How a nanobody meets a helical patch on a glycerol antiterminator protein

Target, the glycerol uptake operon antiterminator regulatory protein from Bacillales (possibly one domain of it): MNDVMTRQHFFKGLAKHKRIASIKDPRHIEIALKHRNELSGVFLLMGHIGVAKGYVNVFREHGLPVFMHLEKIGGLSTDHYGLDYLAKSIRPVGIISTKTSVIKTAKKMGLLTVQRFFLVDSEGLENIAKSLSQAEPDIIELMPARIPDVIRRVKGFTEVPIITGGLLYEHSHAQECLDQGATAISASCPDLWRRKII
Starting binder, a nanobody: QVQLQESGGGLVQPGGSLRLSCSASGSLSSFELVGWYRQALGKQRELVANIYRLGITVYIDSVKGRFTISRDNAKNMVYLQMNSLKPEDTAVYFCNAQRLESWSSGDGYDYWGQGTQVTVSS

The predicted pose of the binder on its target:
Amino acid sequence: MNDVMTRQHFFKGLAKHKRIASIKDPRHIEIALKHRNELSGVFLLMGHIGVAKGYVNVFREHGLPVFMHLEKIGGLSTDHYGLDYLAKSIRPVGIISTKTSVIKTAKKMGLLTVQRFFLVDSEGLENIAKSLSQAEPDIIELMPARIPDVIRRVKGFTEVPIITGGLLYEHSHAQECLDQGATAISASCPDLWRRKII
Amino acid sequence: QVQLQESGGGLVQPGGSLRLSCSASGSLSSFELVGWYRQALGKQRELVANIYRLGITVYIDSVKGRFTISRDNAKNMVYLQMNSLKPEDTAVYFCNAQRLESWSSGDGYDYWGQGTQVTVSS
């Protein structure tokens, strides 16, 4: 599904731009495209099975790698049949999921994988370590981004690249996450889809 | 405030074509997203096609390749060219315009026309 060239291209852009646009509203698609040269890619977090291919095609045609959050797409099954349809028909670069089983199946289908973790308590770090040994995602997404020292702690036990997001509205907070070792941030706030010039 | 008025609906045979028009009473150039939705009897309103300010288009899979959306911001018009019509395309078609209130919140305004009937029947 994804070859070595596609994987290398995505991670090169991720390291360069350090910025993912999280799309929760179709009205934000054009804004994300206007900033495409400052973005590493797109997380598609809305839509349904009847229109998802249209959204992915728009981003692909403009050179933005797209990851789809399976649990956020209406009418799309999260089993191997739903993933097969996604991989063959919709053809995003990869997927986002909180579920270890979905990550494992998507990897077998050659999709890049982002495993999302919500940090709700101190046991959260142990759960991340356990899940990583089982699923081996290509990328970790840590939520919310407002506890950036957790990024450094997770880097202490894995080499998997880290993206962080959630409750990010300020460039200074995004920079703090990068300083703690995140490869990139993800944000639904369009102001963060561009570099701060000043 | 913007008012939207659809026209061009009617009765057509399967395989036929219709062109819907939507006239806006104000500037369409201020809207990020303009489009067409449809509602068949007893069903929920569904997206048909959207067109963005810069001309990017999105279609649902069932109409892709048969329908073409366009907008003319200078004339404040939105069009839907419907070719190869099928009985399942029978519905009331609504023009829609959407504007964001704020970049950071995603809040905004939706404006709707009153709809025009399209009936595909032999």
């Amino acid at each position: 599904m994804n070859d070595v060239m596609t994987r290398q291209h995505f991670f090169k852009g991720l390291a360069k731009h350090k910025r993912i646009a999280s799309i929760k509203d179709p009205r934000h698609i054009e804004i994300a495209l206007k900033h495409r040269n400052e973005l590493s890619g797109v997380f598609l977090l809305m839509g349904h099975i009847g229109v998802a291919k249209g959204y992915v095609n728009v981003f692909r045609e403009h050179g933005l790698p797209v990851f789809m959050h399976l649990e956020k797409i209406g009418g799309l099954s999260t089993d191997h049949y739903g993933l097969d349809y996604l991989a063959k028909s919709i053809r995003p670069v990869g997927i986002i999921s909180t579920k270890t089983s979905v990550i494992k199946t998507a990897k077998k289908m050659g999709l890049l994988t982002v495993q999302r973790f919500f940090l709700v308590d101190s046991e959260g770090l142990e759960n991340i370590a356990k899940s990583l040994s089982q699923a081996e995602p290509d990328i970790i997404e840590l939520m919310p981004a407002r506890i950036p020292d957790v990024i450094r702690r997770v880097k202490g036990f894995t080499e998997v690249p880290i993206i962080t997001g959630g409750l990010l509205y300020e460039h200074s907070h995004a920079q703090e996450c990068l300083d703690q070792g995140a490869t990139a941030i993800s944000a639904s706030c369009p102001d963060l889809w561009r570099r701060k010039i000043i | 405030q913007v008012q939207l008025q659809e026209s061009g609906g009617g009765l057509v045979q399967p395989g036929g074509s219709l062109r819907l028009s939507c006239s806006a009473s104000g500037s369409l150039s201020s809207f990020e997203l303009v489009g067409w939705y449809r509602q068949a009897l007893g069903k929920q309103r569904e997206l048909v096609a959207n067109i963005y300010r810069l001309g990017i288009t999105v279609y649902i899979d069932s109409v892709k390749g048969r329908f073409t959306i366009s907008r003319d911001n200078a004339k404040n018009m939105v069009y839907l060219q419907m070719n190869s019509l099928k009985p399942e395309d029978t519905a009331v078609y609504f023009c829609n315009a959407q504007r964001l209130e704020s970049w950071s919140s995603g809040d905004g305004y939706d404006y709707w026309g009153q709809g025009t009937q399209v009936t595909v029947s032999s």

Both chains are numbered sequentially from the first residue shown, so the binder's numbers are not a standard antibody scheme. The structures are computed, and every effect reported here rests on how a structure prediction model rates the interface, not on a measurement.

The site on the target is mostly helical. One stretch, P26 to K34, mixes charged residues (R27, E30, K34) with greasy ones (I29, I31, L33). Beside it lie G50 and V51 in a loop and G54, Y55, V58 and H62 on a helix. In the starting binder, CDR1 places L33 on the target's R27. CDR2 covers the middle: Y52 and L54 sit around P26, I29 and E30, while I56 and V58 reach the neighboring helix. CDR3 brings Q98, L100 and D110 to R27 and W103 to I31. Each mutant below is compared with the working design, meaning the best one so far, and replaces it only if it is predicted to be better.

Does the R53Y + G55K mutant gain or lose affinity for the target compared with the starting binder? It is predicted to lose a great deal, so the starting binder remains the working design. Both CDR2 residues originally lie only lightly against the target's E30. With the edits, the model no longer settles on a reliable placement, so there are no new contacts to compare. Lysine adds a long side chain where glycine has none, which may crowd the loop, but the pair cannot be separated.

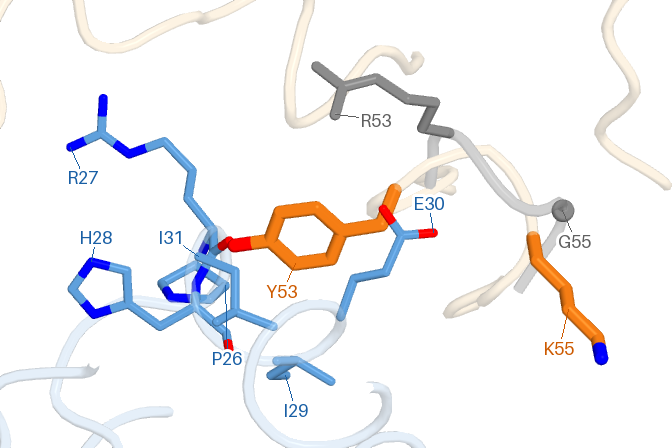
R53Y + G55K laid onto the earlier design's pose, with the old side chains gray, the new ones orange, and the target's P26, R27, H28, I29, E30 and I31 blue. Here and below, any dashes link polar atoms that lie close in one sampled model; the description keeps to bonds found in a majority of the models.

Does the L54S mutant bind the target more tightly or more loosely than the working design? More tightly, by prediction, and S54 is carried forward. L54 rests on the target's E30 and hydrogen-bonds to it through its own backbone. S54 keeps that backbone bond and adds another hydrogen bond to E30, although I56 loses its packing on the target's L33. A small side chain probably suits the space beside a charged glutamate better than a large greasy one.

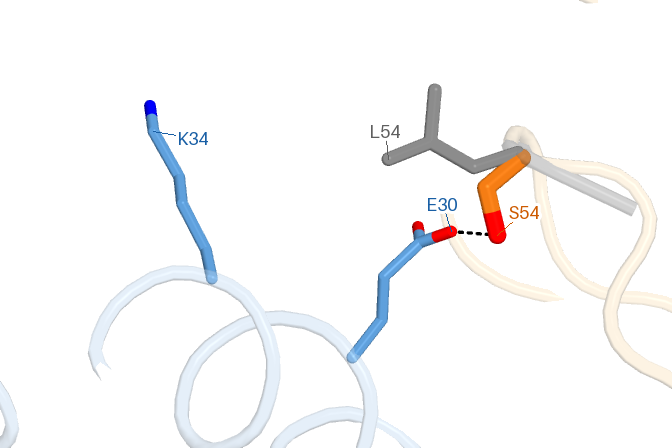
L54S in CDR2, with the target's E30 and K34.

Compared with the working design, does the Y52M + G106R mutant have improved binding? Yes, the prediction is improved binding, and both edits are kept. Y52 packs on the target's P26, I29 and E30, and its side chain bonds to the backbone of P26. M52 gives up P26 but stays on I29 and E30. In CDR3, G106 makes only slight contact, whereas R106 packs on and hydrogen-bonds to the target's Y169. The backbones of R53 and S105 also gain bonds to E30 and H28, while I56 loses H62. Arginine's added reach may help, but the gain belongs to the pair.

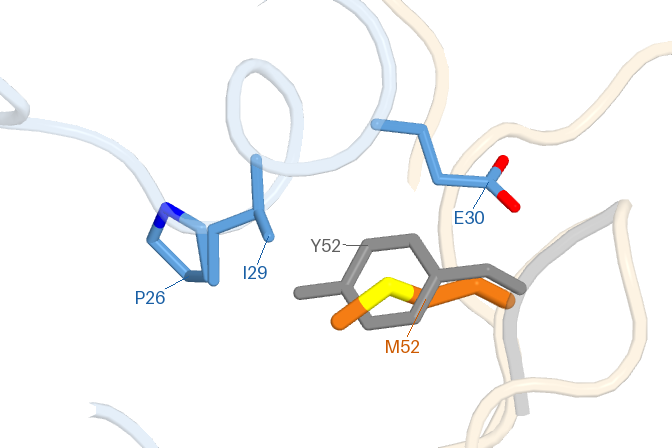
Y52M in CDR2, with the target's P26, I29 and E30.

Weaker or stronger: the binder with S105Q? Neither, according to the prediction, and S105 stays. This CDR3 residue bonds to the target's H28 through its backbone, and Q105 does the same. That probably explains why a larger polar side chain changes so little.

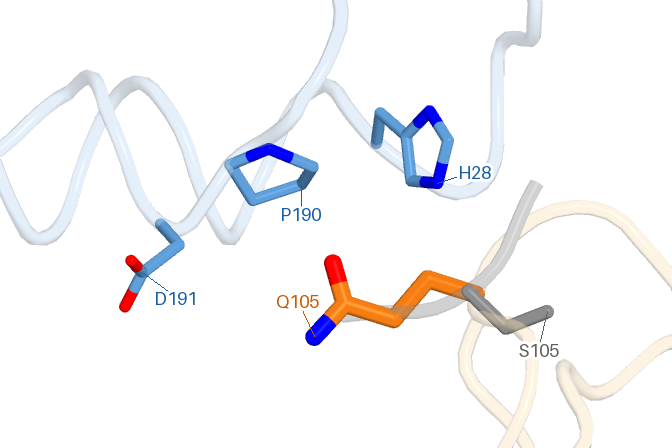
S105Q in CDR3, with the target's H28, P190 and D191.

Does the R53L + Y59W mutant gain or lose affinity? It is predicted to lose affinity, so neither edit is kept. L53 preserves the backbone bond to the target's E30. W59, like Y59 before it, only grazes G50 and V51, now with G54 as well, and I56 regains its packing on H62. These contacts do not explain the loss, nor do they show which edit causes it.

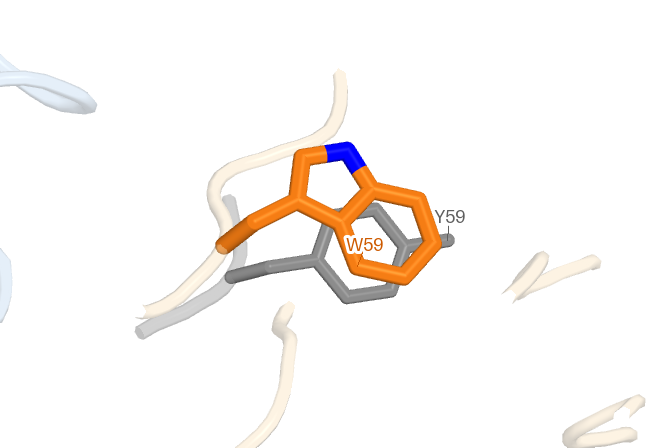
Y59W in CDR2, where no target residue is close enough to be drawn.

Is the I56P + L100E mutant expected to bind more tightly or more loosely than the working design? Much more loosely, unfortunately, and the working design stands. I56 packs on the target's V58, and L100 packs on R27 and H28. With both replaced, the predicted placement becomes unreliable and the new contacts cannot be read. Proline may fill the space beside V58 less well than isoleucine, though L100E could equally be at fault.

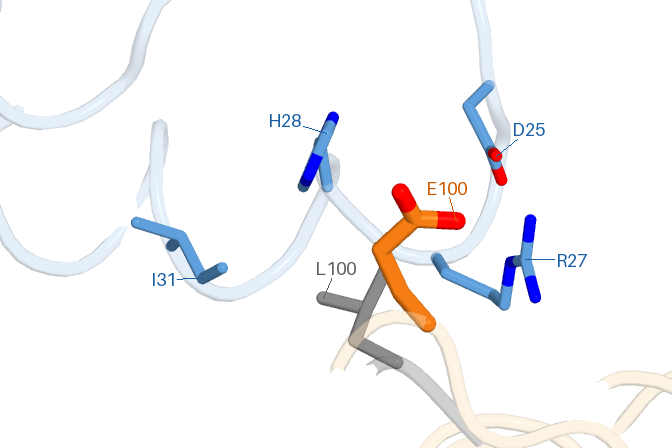
L100E laid onto the earlier design's pose, with the target's D25, R27, H28 and I31.

Does the L100M mutant show improved binding over the working design? No, predicted binding is on a par, and L100 is retained. M100 still packs on the target's R27 and H28. I56 gains H62, while S105 loses its backbone bond to H28. Methionine is flexible, greasy and close to leucine in size, which likely lets it do the same job.

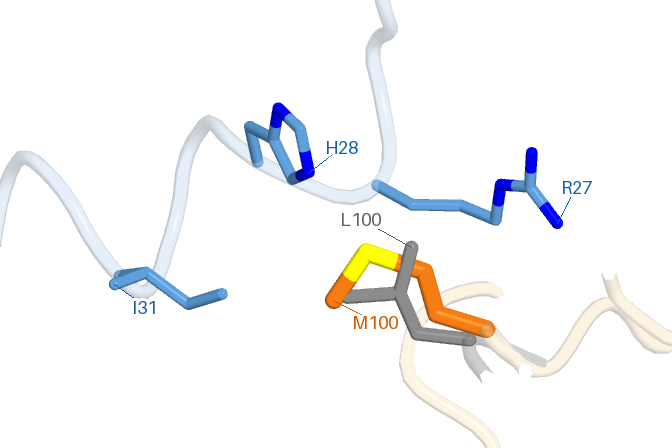
L100M in CDR3, with the target's R27, H28 and I31.

Weaker or stronger: the binder with S54N + V58M? Much weaker, the model predicts, so both original residues stay. S54 holds the target's E30 with two hydrogen bonds, and the binder's V58 packs on the target's G54 and Y55. The mutant has no dependable placement at the site. Both new side chains are larger, so crowding is a possible cause, but the blame cannot be divided.

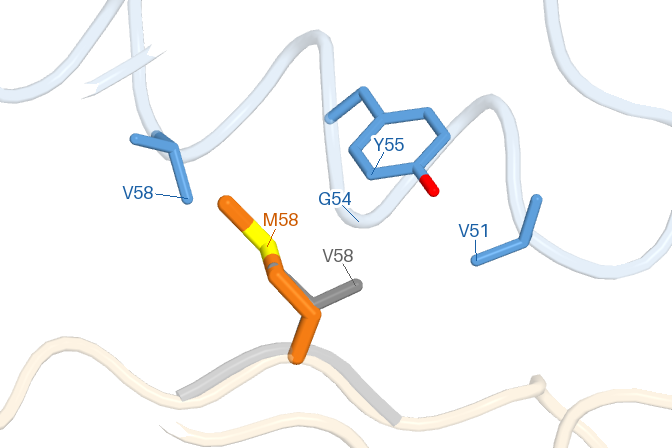
V58M laid onto the earlier design's pose, with the target's V51, G54, Y55 and V58.

Does the L33E + Q98E mutant gain or lose affinity? A large loss is predicted, and the working design is unchanged. L33 in CDR1 packs on the target's P26 and R27, and Q98 in CDR3 also rests on R27. After the edits the model cannot place the binder with confidence. Putting a charge in place of greasy leucine beside P26 may be harmful, but this mutant alone does not isolate it.

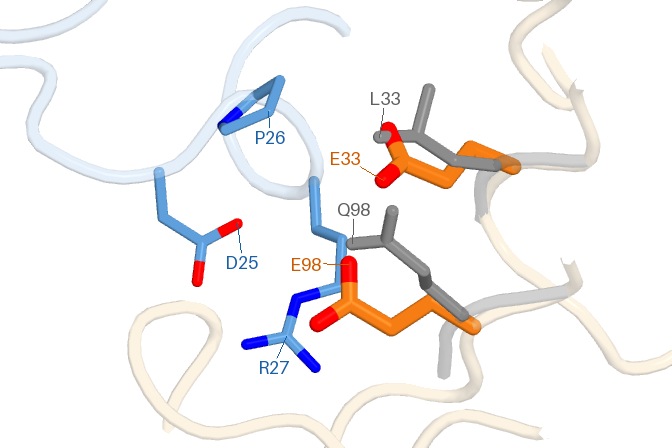
L33E + Q98E laid onto the earlier design's pose, with the target's D25, P26 and R27.

Would the L100F + S105L mutant hold the target more tightly or more loosely? More loosely, by prediction, so neither edit is adopted. F100 stays on the target's H28 and picks up P190, but it leaves R27. L105 has no lasting contact, and the backbone bond from position 105 to H28 is gone. Phenylalanine is bulkier and stiffer than leucine, which may explain its shift away from R27; the share of each edit is unknown.

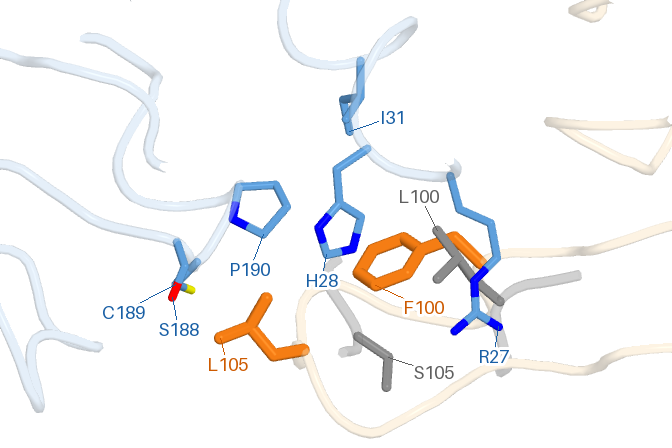
L100F + S105L in CDR3, with the target's R27, H28, I31, S188, C189 and P190.

Is binding improved in the S54A + R106L mutant? No, it is predicted to be about equal, and S54 and R106 remain. A54 keeps the backbone bond to the target's E30 but loses the side-chain one. L106 gives up Y169 and packs on H28 instead. The greasy contact at 106 may make up for the lost polar ones, though the pair shows only the net effect.

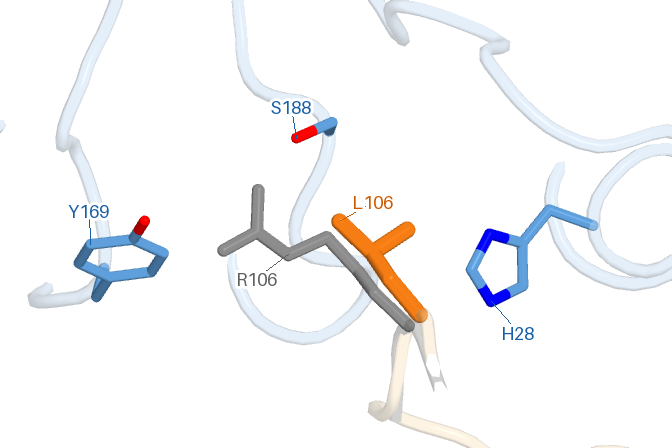
R106L in CDR3, with the target's H28, Y169 and S188.

Weaker or stronger: the binder with R53E + L100G? Weaker, in the model's estimate, and the working design holds. E53 still makes the backbone bond to the target's E30. G100, however, merely grazes R27, and S105 loses its bond to H28. W103 gains packing on Y169 and C189, evidently without making up the difference. Glycine has no side chain with which to cover R27, a likely contributor, but R53E may matter too.

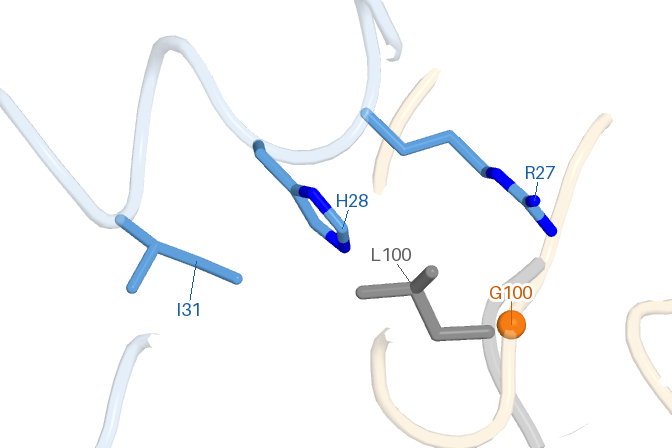
L100G in CDR3, with the target's R27, H28 and I31.

Does the I56F + L100Y mutant gain or lose affinity? It is predicted to lose a great deal, and I56 and L100 stay. Those two residues pack on the target's V58 and on R27 and H28, respectively. Their replacements leave the model without a trustworthy placement. Both are bulky aromatics, which may not fit where smaller, greasy side chains do, but neither is tested alone here.

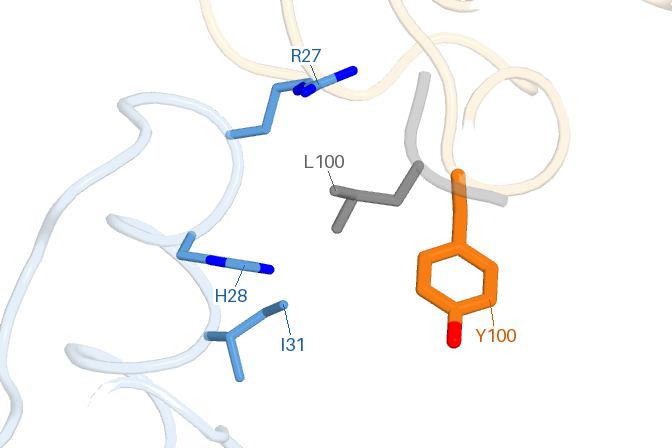
L100Y laid onto the earlier design's pose, with the target's R27, H28 and I31.

Does the E32Y + L100Q mutant bind more tightly or more loosely than the working design? Far more loosely, by prediction, so both edits are dropped. E32 in CDR1 packs on the target's R27, whereas Y32 moves to E30. Q100 barely meets I31 and no longer covers R27 or H28. I56 gains H62, but S105 loses its bond to H28. Removing a negative charge from beside positive R27 is one plausible cause, alongside the change at 100.

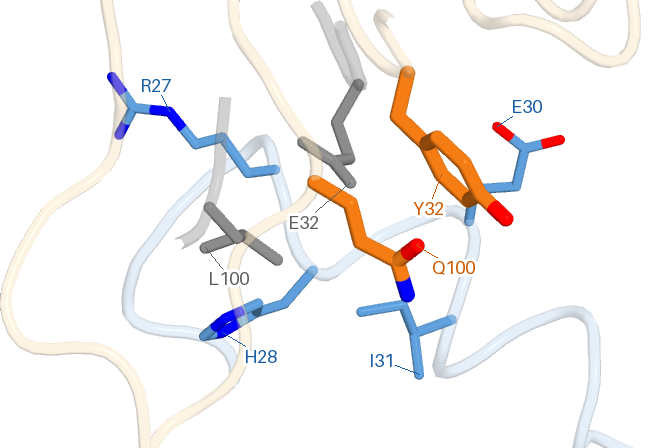
E32Y + L100Q, with the target's R27, H28, E30 and I31.

Does the Q98E + S104H mutant improve on the working design? No, predicted binding is on a par, and Q98 and S104 are kept. E98 still packs on the target's R27 and adds a salt bridge to it. H104, like S104, only skims P190 and D191. The contacts do not show why the salt bridge brings no net gain. Since Q98E is tolerated here, suspicion in the L33E + Q98E mutant shifts toward L33E.

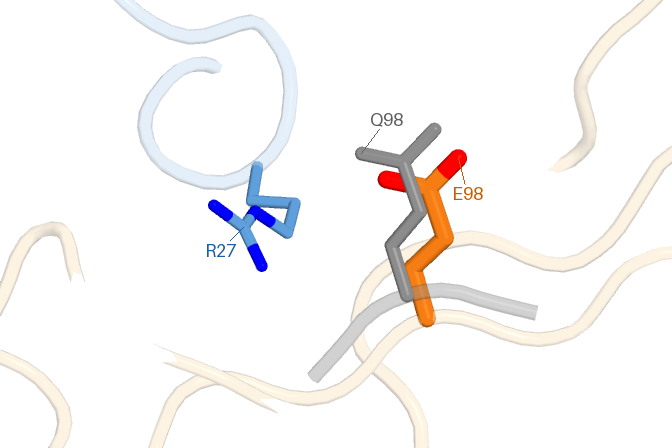
Q98E in CDR3, with the target's R27.

Weaker or stronger: the binder with R53K + W103E? Stronger, the model predicts, and both edits enter the working design. K53 keeps the backbone bond to the target's E30. W103 packs on I31 and P190; E103 keeps I31, gives up P190 and forms a salt bridge with K34. I56 regains H62, while L100 loses H28 but stays on R27. The attraction between E103 and K34 is a likely source of the gain, though R53K may share in it.

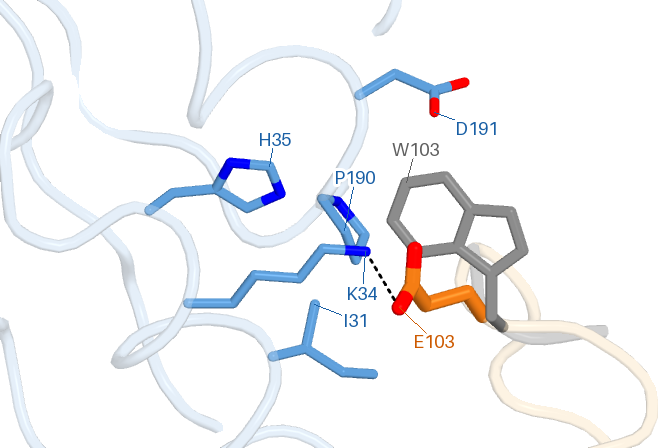
W103E in CDR3, with the target's I31, K34, H35, P190 and D191.

This last working design is the best overall. It carries Y52M, R53K, L54S, W103E and G106R, and its predicted improvement over the starting binder is large. R106 now hydrogen-bonds to the target's S188, although it also sits near K24, which has the same charge.

Best design: QVQLQESGGGLVQPGGSLRLSCSASGSLSSFELVGWYRQALGKQRELVANIMKSGITVYIDSVKGRFTISRDNAKNMVYLQMNSLKPEDTAVYFCNAQRLESESSRDGYDYWGQGTQVTVSS

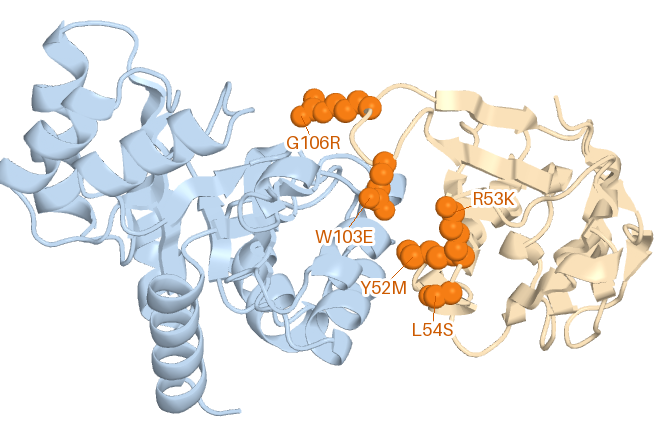
The whole complex, with the target pale blue, the binder pale orange, and the side chains that differ from the starting binder shown as orange spheres.

What, then, does this target want from a binder? The predictions favor greasy side chains of moderate size at the core: L33 on P26 and R27, I56 on V58 and H62, V58 on G54 and Y55, and L100 on R27. At 100, methionine serves as well as leucine, while every mutant with an aromatic, polar, charged or missing side chain there does worse, always with a second edit present. Proline and phenylalanine at 56 also appear only in losing pairs.

Around these contacts, charge and size matter. Position 54 favors a small side chain beside E30; serine works, and alanine seems tolerated. Position 103 favors a negative charge that can reach K34, and E32 is best left beside R27. A negative charge at 98 is tolerated but brings no clear benefit. Position 53 accepts lysine or arginine, while tyrosine, leucine and glutamate occur only in weaker mutants. Methionine at 52 and arginine at 106 arrived together, so their separate worth is unknown, and leucine at 106 may do as well. The things to avoid are a charge at 33, bulk at 55, and larger side chains at 54 or 58, each a caution drawn from paired edits, not a proven rule.